The binder covered a surface of the Geobacteraceae ribonuclease P protein component made mostly of loops, bordered by strand residues, the N-terminal region and the end of the C-terminal helix. It was an antibody Fv with heavy (HC) and light (LC) variable domains. All structures and binding changes were computed from predicted interfaces rather than measured.

Target sequence: MTSSNFPKAERLLRRPEFLQFNEGASKLHTQYFLVLLKPNEGTGTRVGFTVSKKVGNAVVRNSIKRRLREFYRQNKSLFISADINIVAKKGADVLDFHQISTELAAAFGRLRKKYA

Starting design: VH: EVQLQESGPSLVKPSQTLSLTCSVTGDSVTHQAWSWIRKFPGNKLEYMGYIGFKNVLRYHPSLKSRISITRDTSKNQYYLQLNSVTTEDTATYYCARNTFDYWGQGTSVTVSS VL: DIVLTQSPATLSVTPGDSVSLSCRASQSVNMNFHWYQQKSHESPRLLIKYTNFLISGIPSRFSGSGSGTDFTLSINSVETEDFGMYFCQQHLRGSITFGGGTKLEIK

The two are predicted to dock like this:
């Protein structure tokens, strides 16, 4: 039923929730990711994942989304209380979970410092 | 582990401003959303408001004209200011992370002449 | 505001009894519904988040159910440590309200 570490309330699921990042989003680029943040209604962190079609077919893109969901489950304390969209860029398909975790953990460290 | 502690006066006169401090350890006052809640005599809880990412503020509509929530990132503290208090503001005041998994111990405030 | 109505106001039970505490919302809050315990002279303790997600460290005799407007906290075989106040809470789109509480007391 519901994942104990990634409930629906912590997810961005609907198209309008992703479209909000087209304007006024705080941004941070890494080699393989773009992290987008917007303030929300105080609901706590909500996270969504966007994987560019340039990254691969549906099977590849879904595999990357599964690894990103696992990164969130293991690293909730790194996240800021906001709506967050993690965008995987061209080349992200070659990364294993450890490589994804290293790059994104560093990214969130930079974000927390930037918005200190 | 996250810890919150309220501090401030226990007695305030009507028409004055109530000012409370929440000291936070184990988490960042800047990167999370932080709230104030009060419990009236008779066990009624009222959410007062929060301060969140990029200083977004949300206040309970009935308090919007009198309430201010601010923070100081260098001290890792956030603050409640409630203007023009009356005896109806007598309550136990709690600070909490806005996910409500961590609360302070609460501080009792009486508004009386 | 979304009004939460808890019932009963007081529930008197003997240790070992199983009980259900009710909370009704004035409009749908989907699954954005939470339960807290507050014992005398303590701050509220989160028991259940998002209707039925039991918080780590809370005994398995606690469970939550419901959807939309009707929500229930169940305690299977009440223990002496369970007596105290129980509050429901909703958090829909920045609106946060609490119920009036149910006092669980020894019979």
């Amino acid at each position: 039923m519901t994942s104990s570490n990634f409930p629906k309330a912590e997810r961005l699921l609907r198209r309008p929730e992703f479209l909000q990042f087209n304007e006024g989003a705080s941004k941070l680029h890494t080699q393989y990711f773009l992290v987008l943040l917007k303030p929300n209604e105080g609901t706590g962190t909500r996270v969504g994942f966007t994987v560019s079609k340039k990254v691969g077919n549906a099977v590849v893109r879904n595999s990357i989304k599964r690894r990103l969901r696992e990164f969130y489950r293991q690293n909730k304390s790194l996240f800021i209380s906001a709506d967050i969209n993690i965008v995987a860029k061209k080349g992200a398909d070659v990364l294993d979970f450890h490589q994804i975790s290293t790059e994104l953990a560093a990214a969130f460290g930079r974000l927390r410092k930037k918005y200190a | 582990e996250v810890q919150l502690q309220e501090s401030g006066p226990s007695l305030v006169k009507p028409s004055q401003t109530l000012s409370l401090t929440c000291s936070v350890t184990g988490d960042s006052v800047t990167h999370q959303a932080w709230s104030w809640i009060r419990k009236f005599p008779g066990n009624k809880l009222e959410y007062m408001g929060y301060i969140g990412f990029k200083n977004v503020l949300r206040y309970h509509p009935s308090l919007k004209s009198r309430i201010s929530i601010t923070r100081d990132t260098s001290k890792n503290q956030y603050y409640l200011q409630l203007n023009s208090v009356t005896t109806e503001d007598t309550a136990t005041y709690y600070c909490a992370r806005n996910t409500f998994d961590y609360w302070g111990q609460g501080t009792s405030v009486t508004v009386s002449s | 505001d979304i009004v939460l109505t808890q019932s009963p106001a007081t529930l008197s039970v003997t240790p070992g009894d199983s009980v259900s505490l009710s909370c009704r919302a004035s409009q749908s809050v989907n699954m954005n519904f939470h339960w807290y315990q507050q014992k005398s002279h303590e701050s509220p303790r989160l028991l259940i988040k998002y209707t039925n997600f039991l918080i780590s460290g809370i005994p398995s005799r606690f469970s939550g159910s419901g959807s939309g407007t009707d929500f229930t906290l169940s305690i299977n075989s009440v223990e002496t440590e369970d007596f105290g106040m129980y509050f429901c809470q909703q958090h829909l789109r920045g609106s946060i309200t609490f119920g009036g509480g149910t006092k669980l007391e020894i019979k």

Residues were numbered sequentially along each chain, and those without an HC or LC label belonged to the target. Each mutant was made from, and compared with, the best design so far, called the incumbent.

The first mutant, HC p.Ala33Leu + HC p.Val56His, was predicted to bind more weakly than the starting design. HC Ala33 had grazed Ser81, and HC Val56 had rested against Pro39. The mutant could not be placed reliably on the target, so crowding by either larger side chain was only a possible explanation.

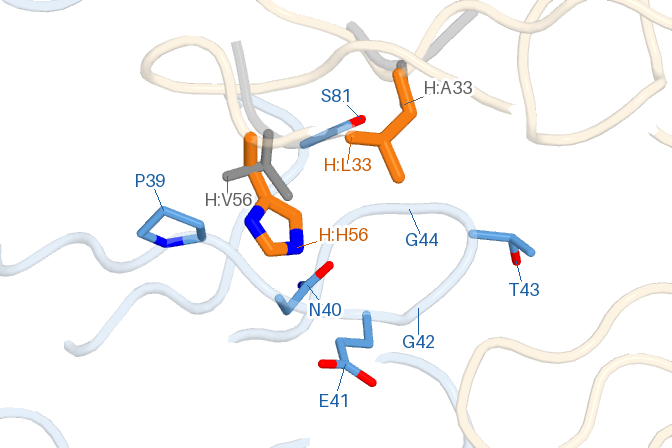
HC p.Ala33Leu + HC p.Val56His near target Pro39, Thr43 and Ser81, with old side chains gray, new ones orange and target residues blue. Only one of the repeated predictions is pictured each time, with dashes for its possible hydrogen bonds; the text follows the consensus of the predictions, so the two can differ.

Introduced into the incumbent, HC p.Ser28Gly + HC p.His31Phe produced essentially no change in predicted binding and was not kept. HC Gly28 lost a marginal contact with Arg112. HC Phe31 gave up histidine's hydrogen bonds to the Arg112 and Tyr115 backbones but extended its packing from Ile80 and Arg112 to Tyr115 and Ala116. These gains and losses may have offset each other.

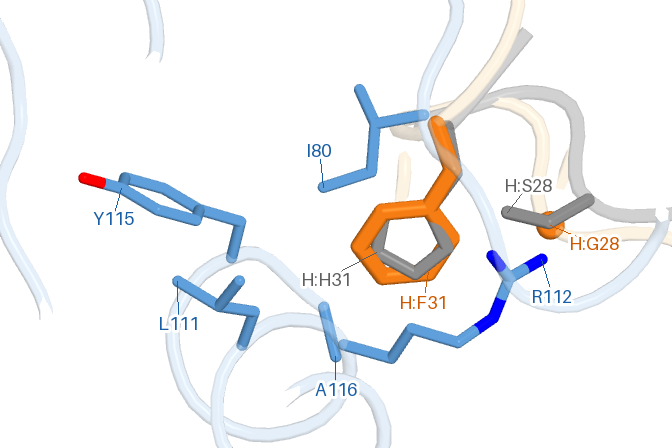
HC p.Ser28Gly + HC p.His31Phe beside target Ile80, Arg112, Tyr115 and Ala116.

HC p.Thr30Lys + LC p.Tyr50Thr amounted to a large downgrade in modelled binding. HC Thr30 had lain against Ala116, and LC Tyr50 against Ala9. No dependable complex emerged to show whether the added charge, the lost aromatic ring or both were responsible.

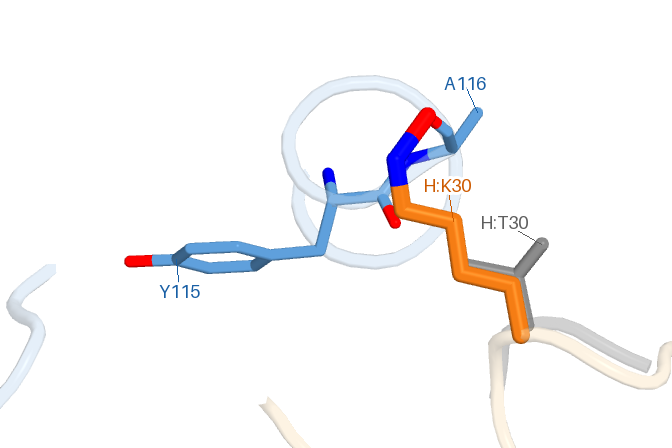
HC p.Thr30Lys beside target Tyr115 and Ala116.

In the HC p.His31Leu mutant, predicted recognition of the target improved, and it became the incumbent. Leucine preserved the packing on Ile80 and Arg112 and the main-chain hydrogen bond with Ser81. It exchanged histidine's hydrogen bonds to the Arg112 and Tyr115 backbones for packing on Tyr115 and Ala116, suggesting a site suited to nonpolar contact. Phenylalanine had reached the same residues without benefit, so either leucine's shape fitted better or the accompanying glycine had masked a gain.

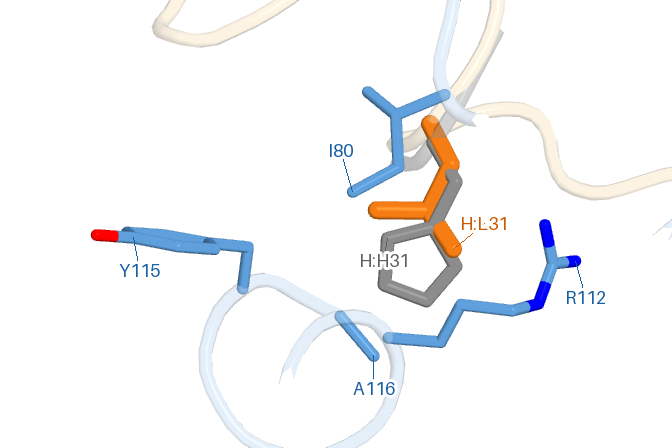
HC p.His31Leu among target Ile80, Arg112, Tyr115 and Ala116.

HC p.Gln32Arg probably made no difference to binding, as modelled, and was set aside. HC Gln32 had hydrogen-bonded to the Phe79 backbone and leaned on Ser81. Arginine kept that bond and added one to the Ser77 backbone, but lost the Ser81 packing and brought positive charge near Arg112, which may have cancelled the benefit.

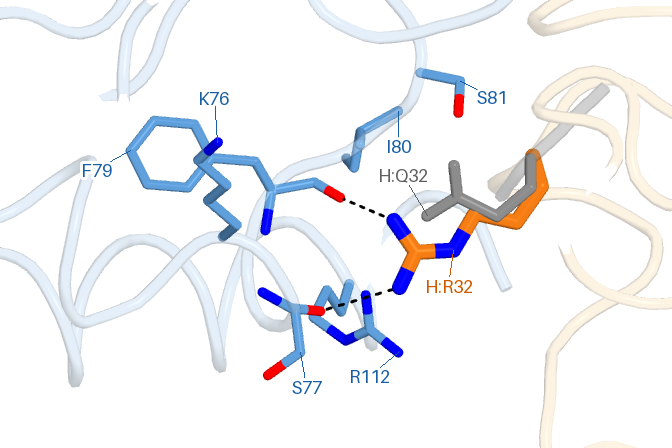
HC p.Gln32Arg near target Ser77, Phe79, Ser81 and Arg112.

The LC p.Arg93Leu mutant kept about the same predicted affinity and was not adopted. Neither side chain engaged the target consistently from this position in the third LC binding loop, in keeping with its indifference to the lost charge.

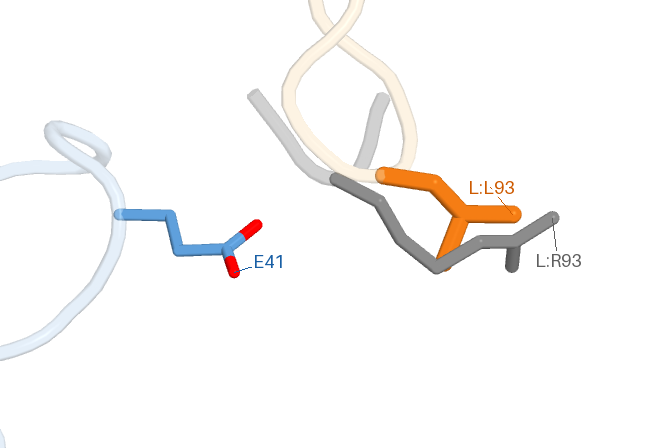
LC p.Arg93Leu with target Glu41.

The next mutant, HC p.Leu31Tyr + LC p.His91Phe, was predicted to bind far more weakly than the incumbent. HC Leu31 had sat between Ile80 and the C-terminal helix, while LC His91 had contacted Gly42 and Thr43. Tyrosine may have been too long for the leucine site, but the binding geometry was uncertain and neither substitution was tested alone.

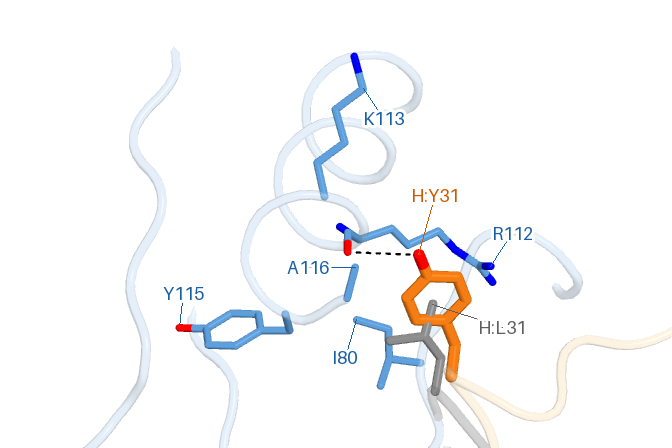
HC p.Leu31Tyr among target Ile80, Arg112, Tyr115 and Ala116.

Introducing HC p.Thr30Met + LC p.Gly94Asn produced no appreciable change in computed binding, and the incumbent stood. HC Thr30 had by then only brushed Tyr115 and Ala116, whereas methionine settled against Tyr115. LC Asn94, like the glycine before it, scarcely reached Glu41. HC Gln32 gained a hydrogen bond to the Ser81 backbone, but the added contacts brought no evident advantage.

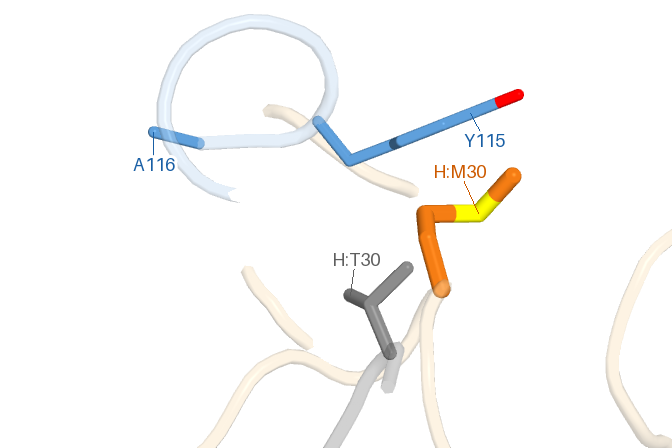
HC p.Thr30Met beside target Tyr115 and Ala116.

HC p.Ala33Thr represented an upgrade to predicted binding and was carried forward. Where alanine had only skimmed Ser81, threonine hydrogen-bonded to it and packed against Thr43. That target threonine also gained packing from HC Tyr50 and backbone hydrogen bonds with HC Thr99. A small side chain offering both a hydroxyl and a methyl group appeared to suit the space between these polar loops.

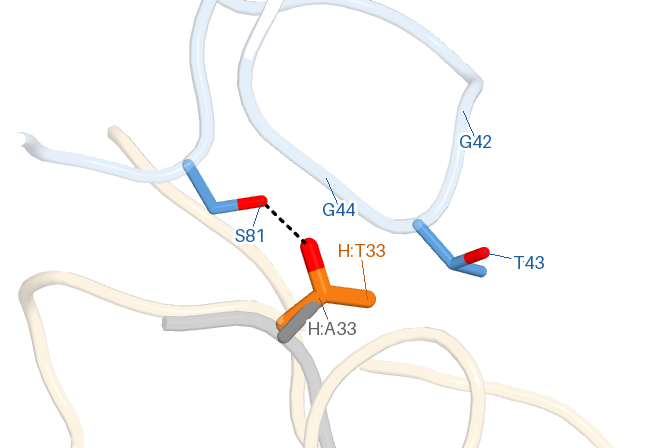
HC p.Ala33Thr near target Gly42, Thr43, Gly44 and Ser81.

In the HC p.Leu31Arg + HC p.Thr33Lys mutant, modelled recognition was far poorer than in the incumbent. Long cationic side chains replaced both the leucine lying against Ile80, Arg112 and Tyr115 and the threonine linking Thr43 and Ser81. Repulsion from Arg112 and crowding at the loops were plausible causes, although no trustworthy arrangement was obtained to check either.

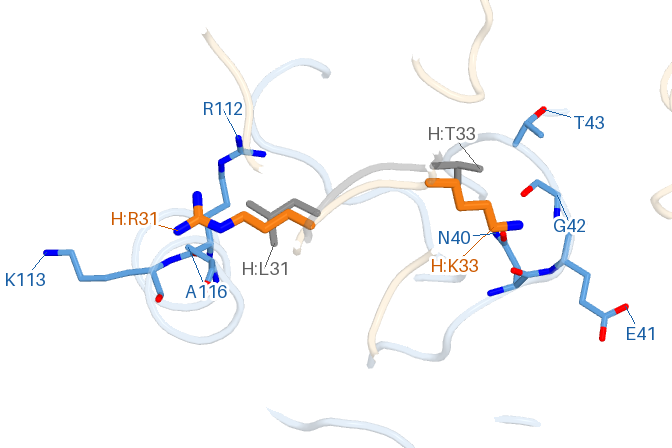
HC p.Leu31Arg + HC p.Thr33Lys overlaid on the incumbent's pose, near target Gly42, Thr43, Arg112 and Ala116.

HC p.Phe53Met probably impaired binding severely, according to the prediction. From the second HC binding loop, the phenylalanine had contacted a hydrophobic cluster of Leu37, Pro39, Ile80, Ala82 and Tyr115. With methionine, the complex was no longer well defined. Because methionine is also nonpolar, the site seemed to need the breadth and rigidity of the ring.

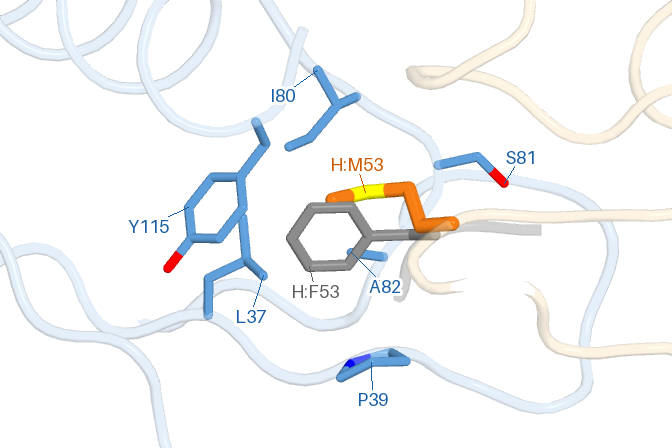
HC p.Phe53Met among target Leu37, Pro39, Ile80, Ala82 and Tyr115.

The HC p.Gln32Glu mutant lost predicted affinity. Glutamine had hydrogen-bonded to the backbones of Phe79 and Ser81, whereas glutamate made only glancing contact with Ser81. The incumbent's salt bridge from HC Asp27 to Arg112 also disappeared. Glutamine and the tolerated arginine can both donate hydrogen bonds to backbone carbonyls, and a carboxylate cannot, which likely explained the difference.

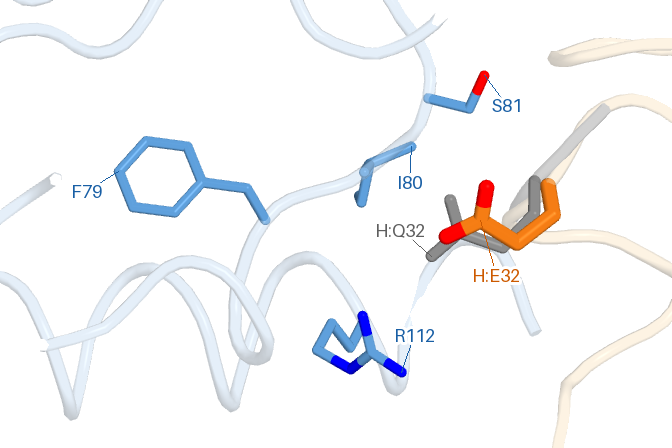
HC p.Gln32Glu near target Phe79, Ile80, Ser81 and Arg112.

On evaluation, HC p.Leu31Phe + LC p.Tyr50Arg was predicted to bind much more weakly than the incumbent. HC Phe31 retained leucine's contacts, although nearby HC Asp27 and HC Thr30 lost their hold on the target's C-terminal end. LC Tyr50 had spanned Pro7, Ala9 and Glu10, while arginine reached only Ala9. Loss of the tyrosine may have contributed, but could not be separated from the added bulk at HC position 31.

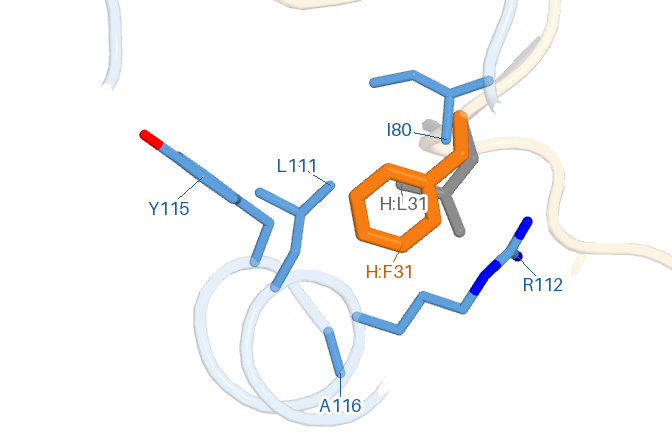
HC p.Leu31Phe among target Ile80, Arg112, Tyr115 and Ala116.

Introduced together, HC p.Ser28Phe + LC p.His91Gly produced a gain in predicted binding, and both were retained. HC Phe28 lay against Ala116, which serine had hardly reached, and HC Leu31 regained contact with the same residue. LC Gly91 gave up histidine's contact with Gly42. Fuller nonpolar coverage of the C terminus was a plausible explanation, but neither substitution could be credited alone.

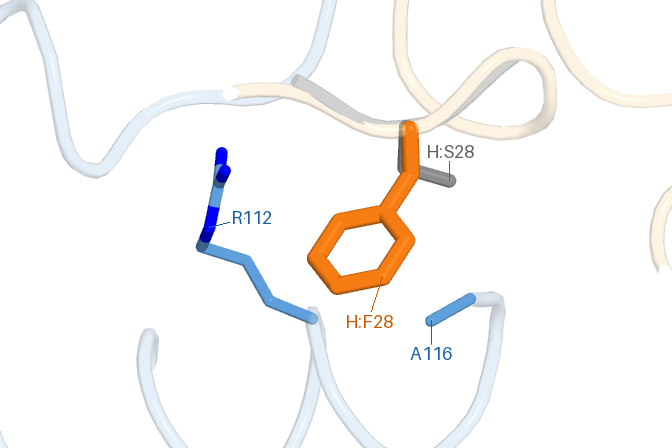
HC p.Ser28Phe beside target Arg112 and Ala116.

LC p.Phe53Arg was a downgrade to computed binding and was discarded. The ring had covered Asn5 and Pro7, whereas arginine contacted only Asn5, suggesting that aromatic packing against the proline was useful. Farther away, the HC Asp27 salt bridge to Arg112 and the HC Leu31 main-chain bond with Ser81 were also lost.

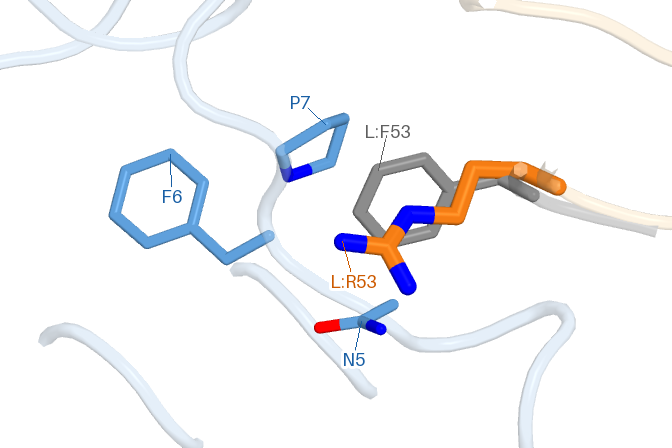
LC p.Phe53Arg beside target Asn5, Phe6 and Pro7.

The best design overall carried HC p.Ser28Phe + HC p.His31Leu + HC p.Ala33Thr + LC p.His91Gly. It was predicted to bind far better than the starting design, and its interface was modelled with confidence.

Final design: VH: EVQLQESGPSLVKPSQTLSLTCSVTGDFVTLQTWSWIRKFPGNKLEYMGYIGFKNVLRYHPSLKSRISITRDTSKNQYYLQLNSVTTEDTATYYCARNTFDYWGQGTSVTVSS VL: DIVLTQSPATLSVTPGDSVSLSCRASQSVNMNFHWYQQKSHESPRLLIKYTNFLISGIPSRFSGSGSGTDFTLSINSVETEDFGMYFCQQGLRGSITFGGGTKLEIK

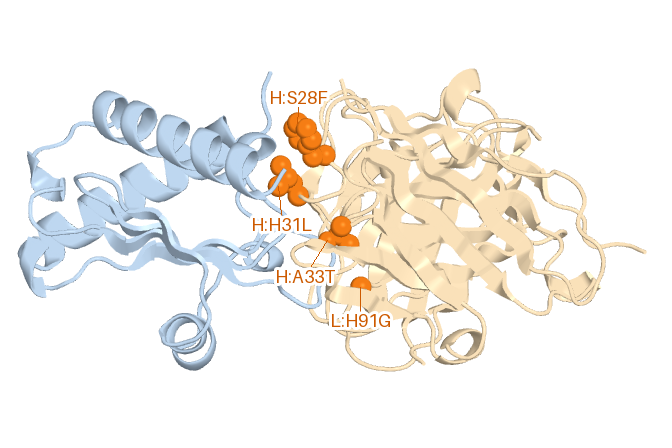
The final complex, with the target pale blue, the binder pale orange and side chains that differ from the start shown as orange spheres.

Taken together, the predictions favored an interface carried by the first and second HC binding loops. They preferred an aromatic ring at HC position 53 against the hydrophobic cluster around Ile80, and leucine at HC position 31 against the C-terminal helix. The target's loops were best met by a hydrogen-bond donor at HC position 32, facing the Phe79 backbone, and a compact threonine at HC position 33, between Thr43 and Ser81. HC Phe28 and LC Gly91 were favored as a pair, and the rings of LC Tyr50 and LC Phe53 appeared worth preserving over Pro7. The predictions argued against methionine at HC position 53, glutamate at HC position 32 and arginine at LC position 53. Less directly, through paired substitutions, they also discouraged bulky side chains at HC position 33 and new positive charges at HC positions 30 and 31.